# Mutating a minibinder against a Streptomyces TetR family regulator

The target is a TetR family transcriptional regulator C-terminal domain-containing protein from Streptomyces.

Target sequence: MERGSLYGTFGDKRRFYLEAVRLYWDVYERHLTAALDTGPLLPALREILTHPVRLDELISDMGVPQGCLVGNTTAELVPQDGDATEVVTRSYRRFTDIVAGALRRAQAAGEVTDTSSPEAQAQLLLYIVQGLSLVSRAGLDRTAALAAIDTALDGLRA

Starting minibinder sequence: DDDELDVAMLVAAVVQALFRYDDEERAERLARKLIKIAERVANKEMSLEEAKKELIEILREVNSDR

Folding the sequences together gives this model.
Amino acid sequence: MERGSLYGTFGDKRRFYLEAVRLYWDVYERHLTAALDTGPLLPALREILTHPVRLDELISDMGVPQGCLVGNTTAELVPQDGDATEVVTRSYRRFTDIVAGALRRAQAAGEVTDTSSPEAQAQLLLYIVQGLSLVSRAGLDRTAALAAIDTALDGLRA
Amino acid sequence: DDDELDVAMLVAAVVQALFRYDDEERAERLARKLIKIAERVANKEMSLEEAKKELIEILREVNSDR
Repeated sequence: MERGSLYGTFGDKRRFYLEAVRLYWDVYERHLTAALDTGPLLPALREILTHPVRLDELISDMGVPQGCLVGNTTAELVPQDGDATEVVTRSYRRFTDIVAGALRRAQAAGEVTDTSSPEAQAQLLLYIVQGLSLVSRAGLDRTAALAAIDTALDGLRA
Repeated sequence: DDDELDVAMLVAAVVQALFRYDDEERAERLARKLIKIAERVANKEMSLEEAKKELIEILREVNSDR
């Protein structure tokens, strides 16, 4: 249940934080896999890409840090923290693997353009979601964010 | 599933807020509360809607002390 001493000293605080990043990613990965497993891909991707907008809606008035936990960890602790580097690198790889698999199926089905590889398309989507999440720390224009997401998805359409 | 992701995003927000929180003893108490919420959700002892409310309360507590 608890993984030993999760909190106490400076090292325990850092270890607690990184375990929380791992747990967050596990939940996100399950959601991502389930969302992209069935149905048309582009609407499911839209839902995934709008997560920063949903987070802004939930907490923007609370005065707490925004952005993606994985992305924020990257900016704060990488590359000097080897454990953090491993966690975020794995998270990014898992994201692109899952999304590229779904894009490959969508290309075969004629929903997504096959003029670029599913891997390149997945990498682009990673950069878009991380960039949007980072910029949201400076305040999110929700309408502009949704328009940018729709522009990106239009570029994937077959 | 949207509620599950909302909970995950709120957990992430709590973790980030607690990581920079100055009151270490209170941060530990809130971190243990966070862990219990996660366990109860995983064991289906707490609904996702209840978890969202509890997580929002933690965020409000952290912000009120700043």

All structures and binding changes here come from computational prediction, not measurement.

## L5I and A12G

Do L5I and A12G make the starting binder less effective? No, it is predicted to be more effective, and both carry forward. On the binder's first helix, I5 keeps leucine's contacts with target Y28, H31 and H51. Glycine at 12 gives up target Y24 and only grazes L69. Removing that methyl group may let the helix settle differently, but neither mutation is tested alone.

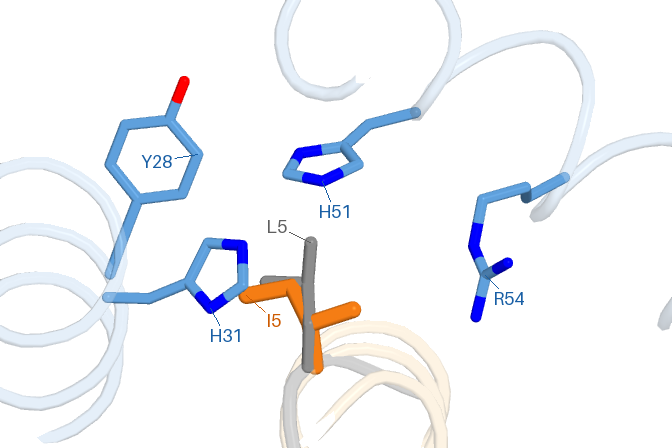
L5I beside target Y28, H31, H51 and R54, with the old side chain gray, the new one orange and target residues blue. Dashes in these pictures mark polar contacts in a single prediction; the text follows the consensus of the predictions, so the two can differ.

## V15Q and A17P

Do V15Q and A17P give a better, worse or equivalent binder? A far worse one, by prediction, with no reliable bound arrangement. V15 lies against target Y17 and A20, while binder A17 just brushes target P65. Glutamine may be too polar for that patch, and proline, lacking a backbone NH, may disrupt the first helix.

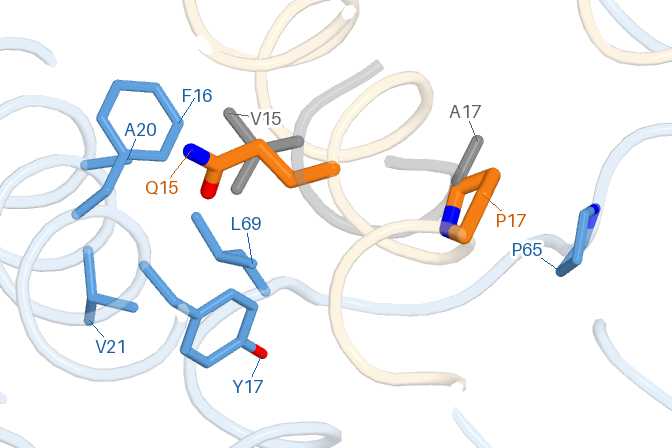
V15Q and A17P near target F16, Y17, A20, P65 and L69.

## M9V and E28M

Compared with the best design so far, do M9V and E28M improve binding? No, predicted binding declines sharply. V9 still meets target H51 and L55, as methionine does. On the second helix, E28 hydrogen-bonds to the backbone of target S5 and touches L6 and Y7, whereas M28 finds no lasting partner. Losing that polar anchor is a plausible cause, though valine may contribute.

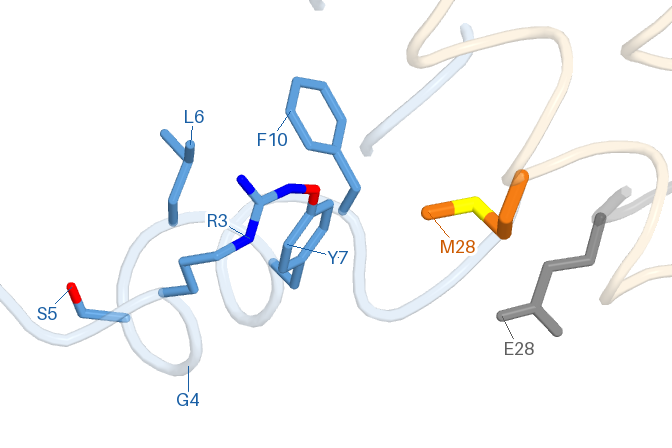
E28M beside target S5, L6 and Y7.

## Q16W and L18E

Do Q16W and L18E weaken binding? No, the prediction is about the same, and neither is kept. Tryptophan trades glutamine's hydrogen bond to target N72 for a broader surface against Y17, P65, N72 and E76. Binder position 18 only skims target K13 either way. Binder F19 and I35 lose contacts, perhaps offsetting the ring's gains.

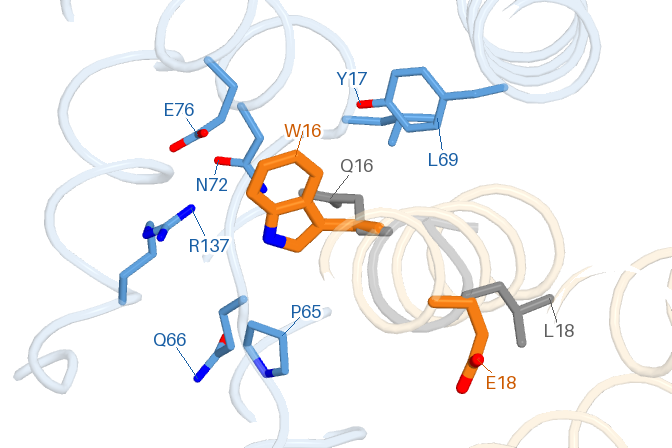
Q16W and L18E, with target Y17, P65, L69, N72 and E76.

## G12N and E24I

How do G12N and E24I rate: better, worse or equivalent? Far worse, the prediction says. N12 reaches target Y24 and hydrogen-bonds to the backbone of G67 and L69, while I24 loses glutamate's faint contact with target Y7. These contacts do not explain the drop, although crowding at 12 or the lost charge at 24 might.

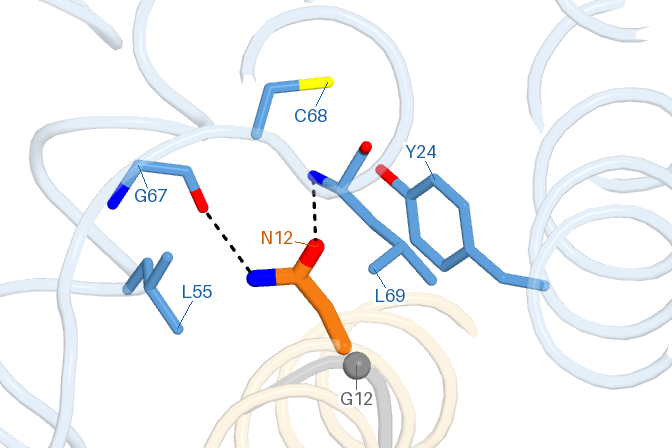
G12N among target Y24, G67 and L69.

## A8L

Does A8L improve on the best design so far? Yes, predicted binding improves, and L8 stays. Alanine touches target Y24 and V27; leucine keeps both and extends to Y28, while binder V15 gains target L69. This lone mutation suggests that the largely aromatic patch has room for a bigger hydrophobic side chain.

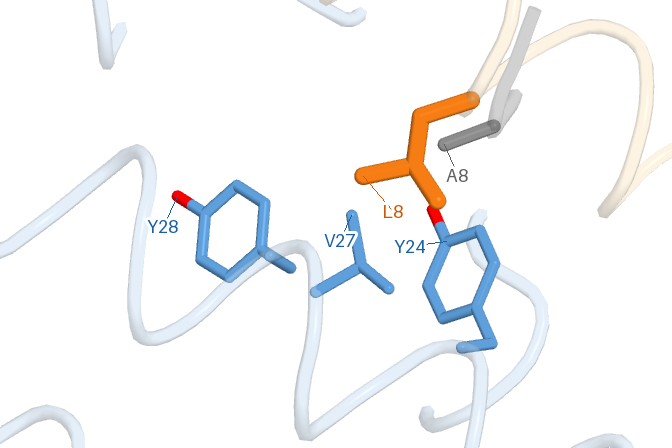
A8L against target Y24, V27 and Y28.

## Y21R and L59D

Do Y21R and L59D leave the binder less effective? Yes, far less by prediction, and it cannot be placed reliably on the target. Y21, in a binder loop, uses its backbone to hydrogen-bond with target K13, and L59, on the third helix, rests against target V64. Arginine near lysine could repel, and aspartate probably suits a hydrophobic neighbor poorly.

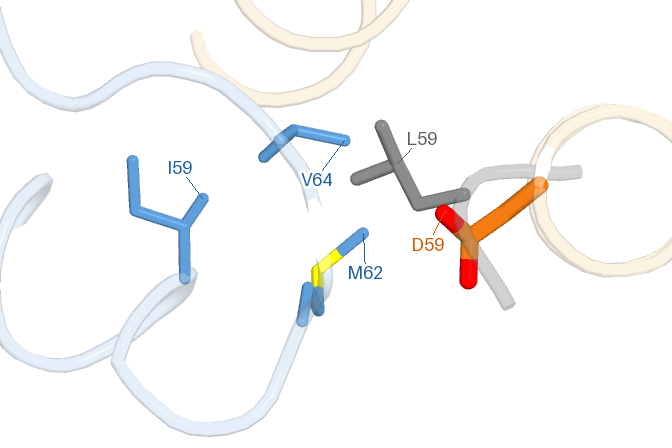
L59D near target I59, M62 and V64.

## Q16Y and E28D

Do Q16Y and E28D make a better, worse or equivalent binder? A better one is predicted, so both carry forward. Where glutamine now meets only target N72, tyrosine adds Y17 and P65 and hydrogen-bonds to E76. D28 keeps glutamate's hold on the backbone of target L6 and adds hydrogen bonds to S5 and the backbone of Y7. A short acidic side chain suits exposed NH groups at a helix start, though the pair shares the credit.

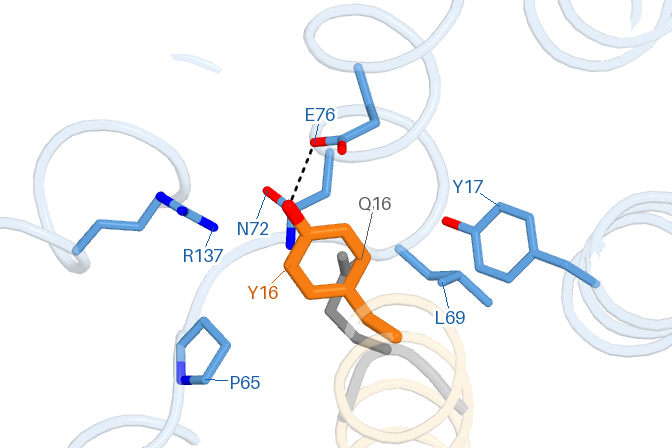
Q16Y among target Y17, P65, N72 and E76.

## R32Q and I56K

Set against the best design so far, do R32Q and I56K improve binding? Yes, in the prediction, and both are kept. Q32 stays against target L6 but loses arginine's hydrogen bond to the backbone of G4. K56 retains isoleucine's contact with target M62 and also reaches L58, perhaps through its long hydrocarbon stem. Which mutation matters more is unresolved.

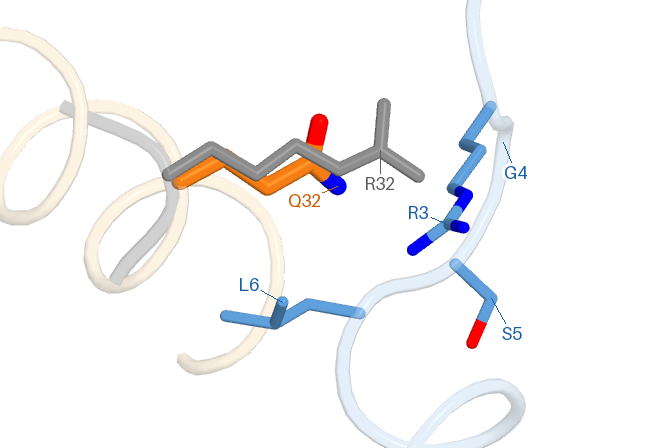
R32Q beside target G4 and L6.

## A27S

Does A27S make the binder less effective? No, it is predicted to be about equally effective, and alanine stays. Serine preserves the contact with target Y7 and adds hydrogen bonding to it. The new bonding may only repay the cost of taking a hydroxyl out of water.

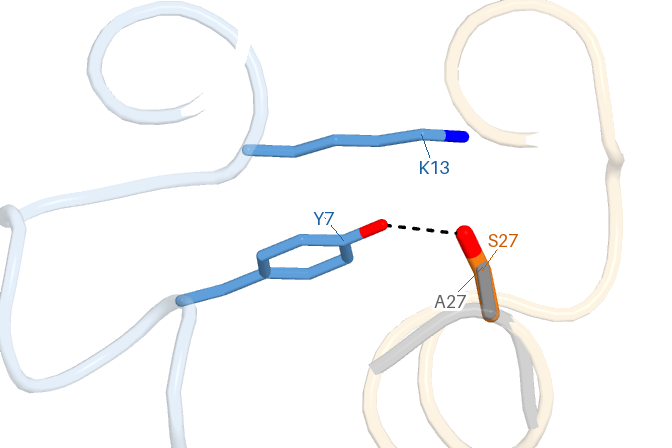
A27S near target Y7 and K13.

## M9R and L18F

Is the design with M9R and L18F better, worse or equivalent? It is predicted to be far worse. R9 keeps methionine's neighbors and hydrogen-bonds to target H51, but brings a positive charge close to target R54. F18 swaps leucine's backbone hydrogen bond to target K13 for contact with K13, F16 and Y17. Binder I5 loses target Y28 and H51, so repulsion or added bulk may be displacing the helix.

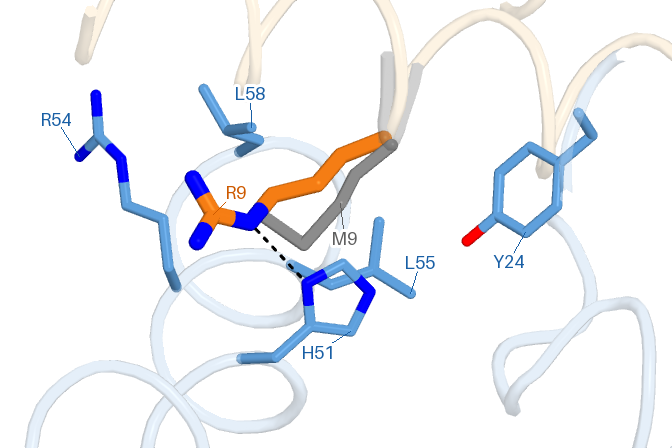
M9R among target H51, R54, L55 and L58.

## A13Q and A27S

Do A13Q and A27S bind better than the best design so far? No, predicted binding is on a par, and neither is kept. Alanine at 13 hardly reaches target I59; glutamine meets L55 and I59 and hydrogen-bonds to the backbone of G67. S27 again bonds to target Y7. Binder L10 and Y16 lose contacts, possibly canceling the gains.

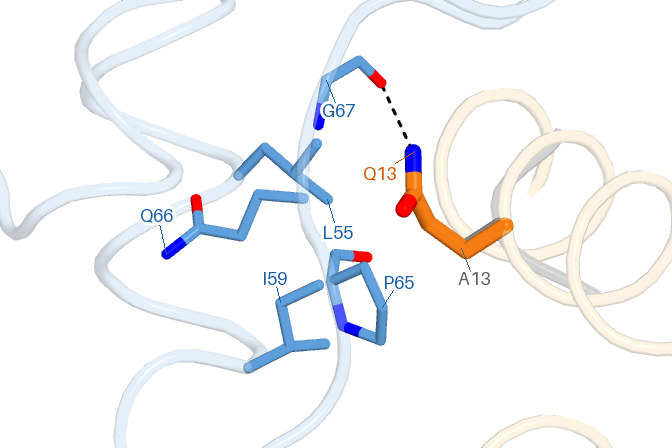
A13Q near target L55, I59 and G67.

## E4A and Y16A

Do E4A and Y16A weaken binding? Yes, predicted binding is weaker. Binder position 4 has no persistent target partner before or after. A16 gives up target P65, N72 and the hydrogen bond to E76, and only brushes Y17 and L69. The missing tyrosine is therefore the likelier cause.

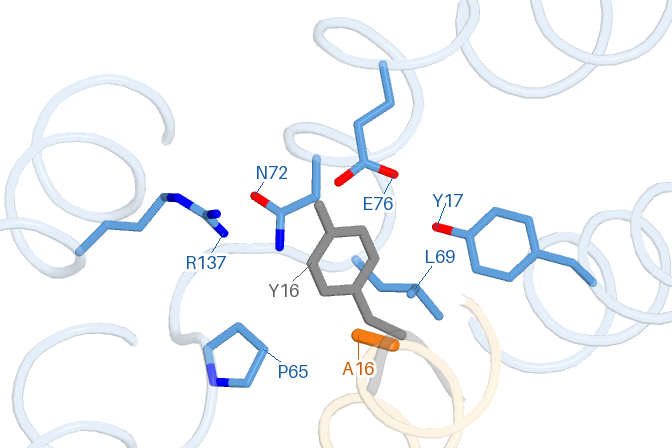
Y16A among target Y17, P65, L69, N72 and E76.

## F19Y

Is F19Y better, worse or equivalent? Roughly equivalent by prediction, so phenylalanine stays. Both residues lie against target Y17 and L77 and hydrogen-bond to K13 through the binder's backbone. Tyrosine loses contact with target E76, and its hydroxyl apparently adds little.

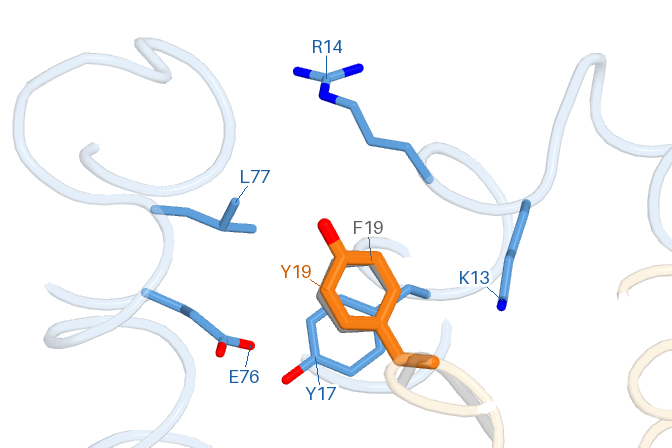
F19Y beside target K13, Y17, E76 and L77.

## D6W and E24D

Relative to the best design so far, do D6W and E24D improve binding? No, predicted binding declines. W6 spreads over target H51, R54, L55 and L58 but gives up aspartate's salt bridge with R54. D24 forms a salt bridge with target K13 but loses glutamate's contact with Y7. Charge pairing at 6 may be worth more than extra surface, though either mutation could be responsible.

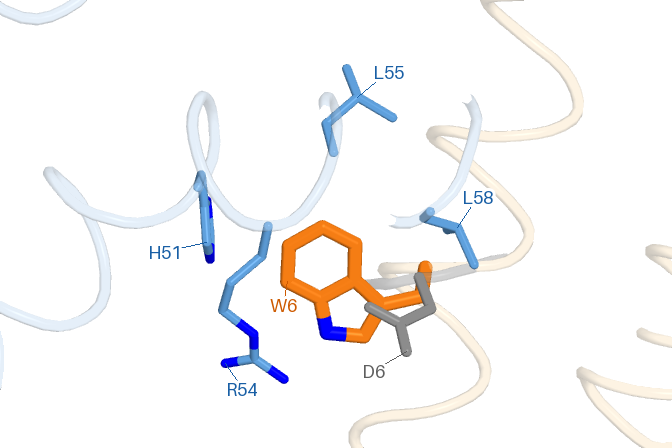
D6W against target H51, R54, L55 and L58.

## M9L and N63H

Do M9L and N63H make the binder less effective? No, the prediction is about level, and neither is kept. L9 holds target H51 and L55 while losing R54. On the third helix, H63 hydrogen-bonds to the backbone of target G63, where asparagine bonds to that of M62. Both swaps largely preserve the chemistry, which may explain the tolerance.

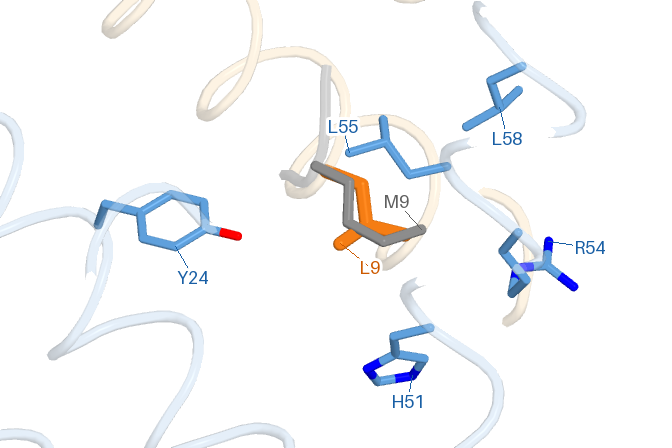
M9L among target H51, R54 and L55.

## What the target wants

The best design overall carries L5I, A8L, A12G, Q16Y, E28D, R32Q and I56K. It is predicted to bind far better than the start, with a confidently modelled interface.

Final sequence: DDDEIDVLMLVGAVVYALFRYDDEERADRLAQKLIKIAERVANKEMSLEEAKKELKEILREVNSDR

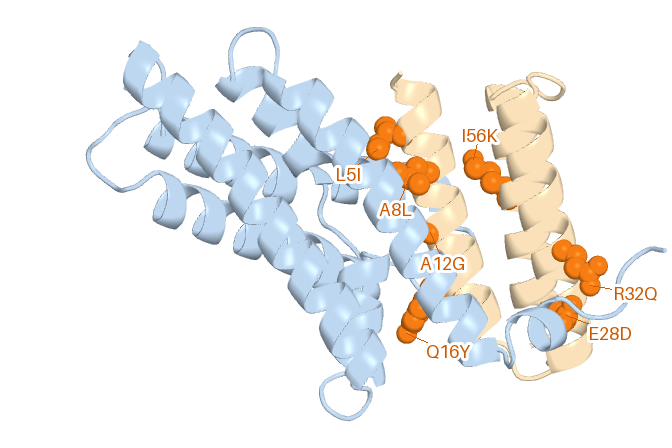
The final complex, with the target pale blue, the binder pale orange and side chains that differ from the start as orange spheres.

The predictions favor a hydrophobic face on the binder's first helix. I5 and L8 cover target Y24, V27, Y28 and H31, with A8L the one gain shown in isolation. Methionine or leucine at 9 meets target H51 and L55, and V15 and an aromatic residue at 19 meet target Y17. Position 12 does best in designs with glycine, and 16 with tyrosine, which can also bond to target E76.

Polar anchors border that face: binder D6 pairs with target R54, R20 with target E76, and D28 holds target S5 to Y7. The binder's backbone around 18 to 21 engages target K13. On the third helix, K56 and L59 lie along target L58, M62 and V64.

The predictions argue against proline within the first helix, positive charge beside target R54, polar replacements for binder V15 or L59, and removing the ring at 16 or the acids at 6 and 28. These cautions all come from paired mutations, so each is an inference. Extra hydrogen bonds, as at binder positions 13 and 27, do not by themselves bring a predicted gain.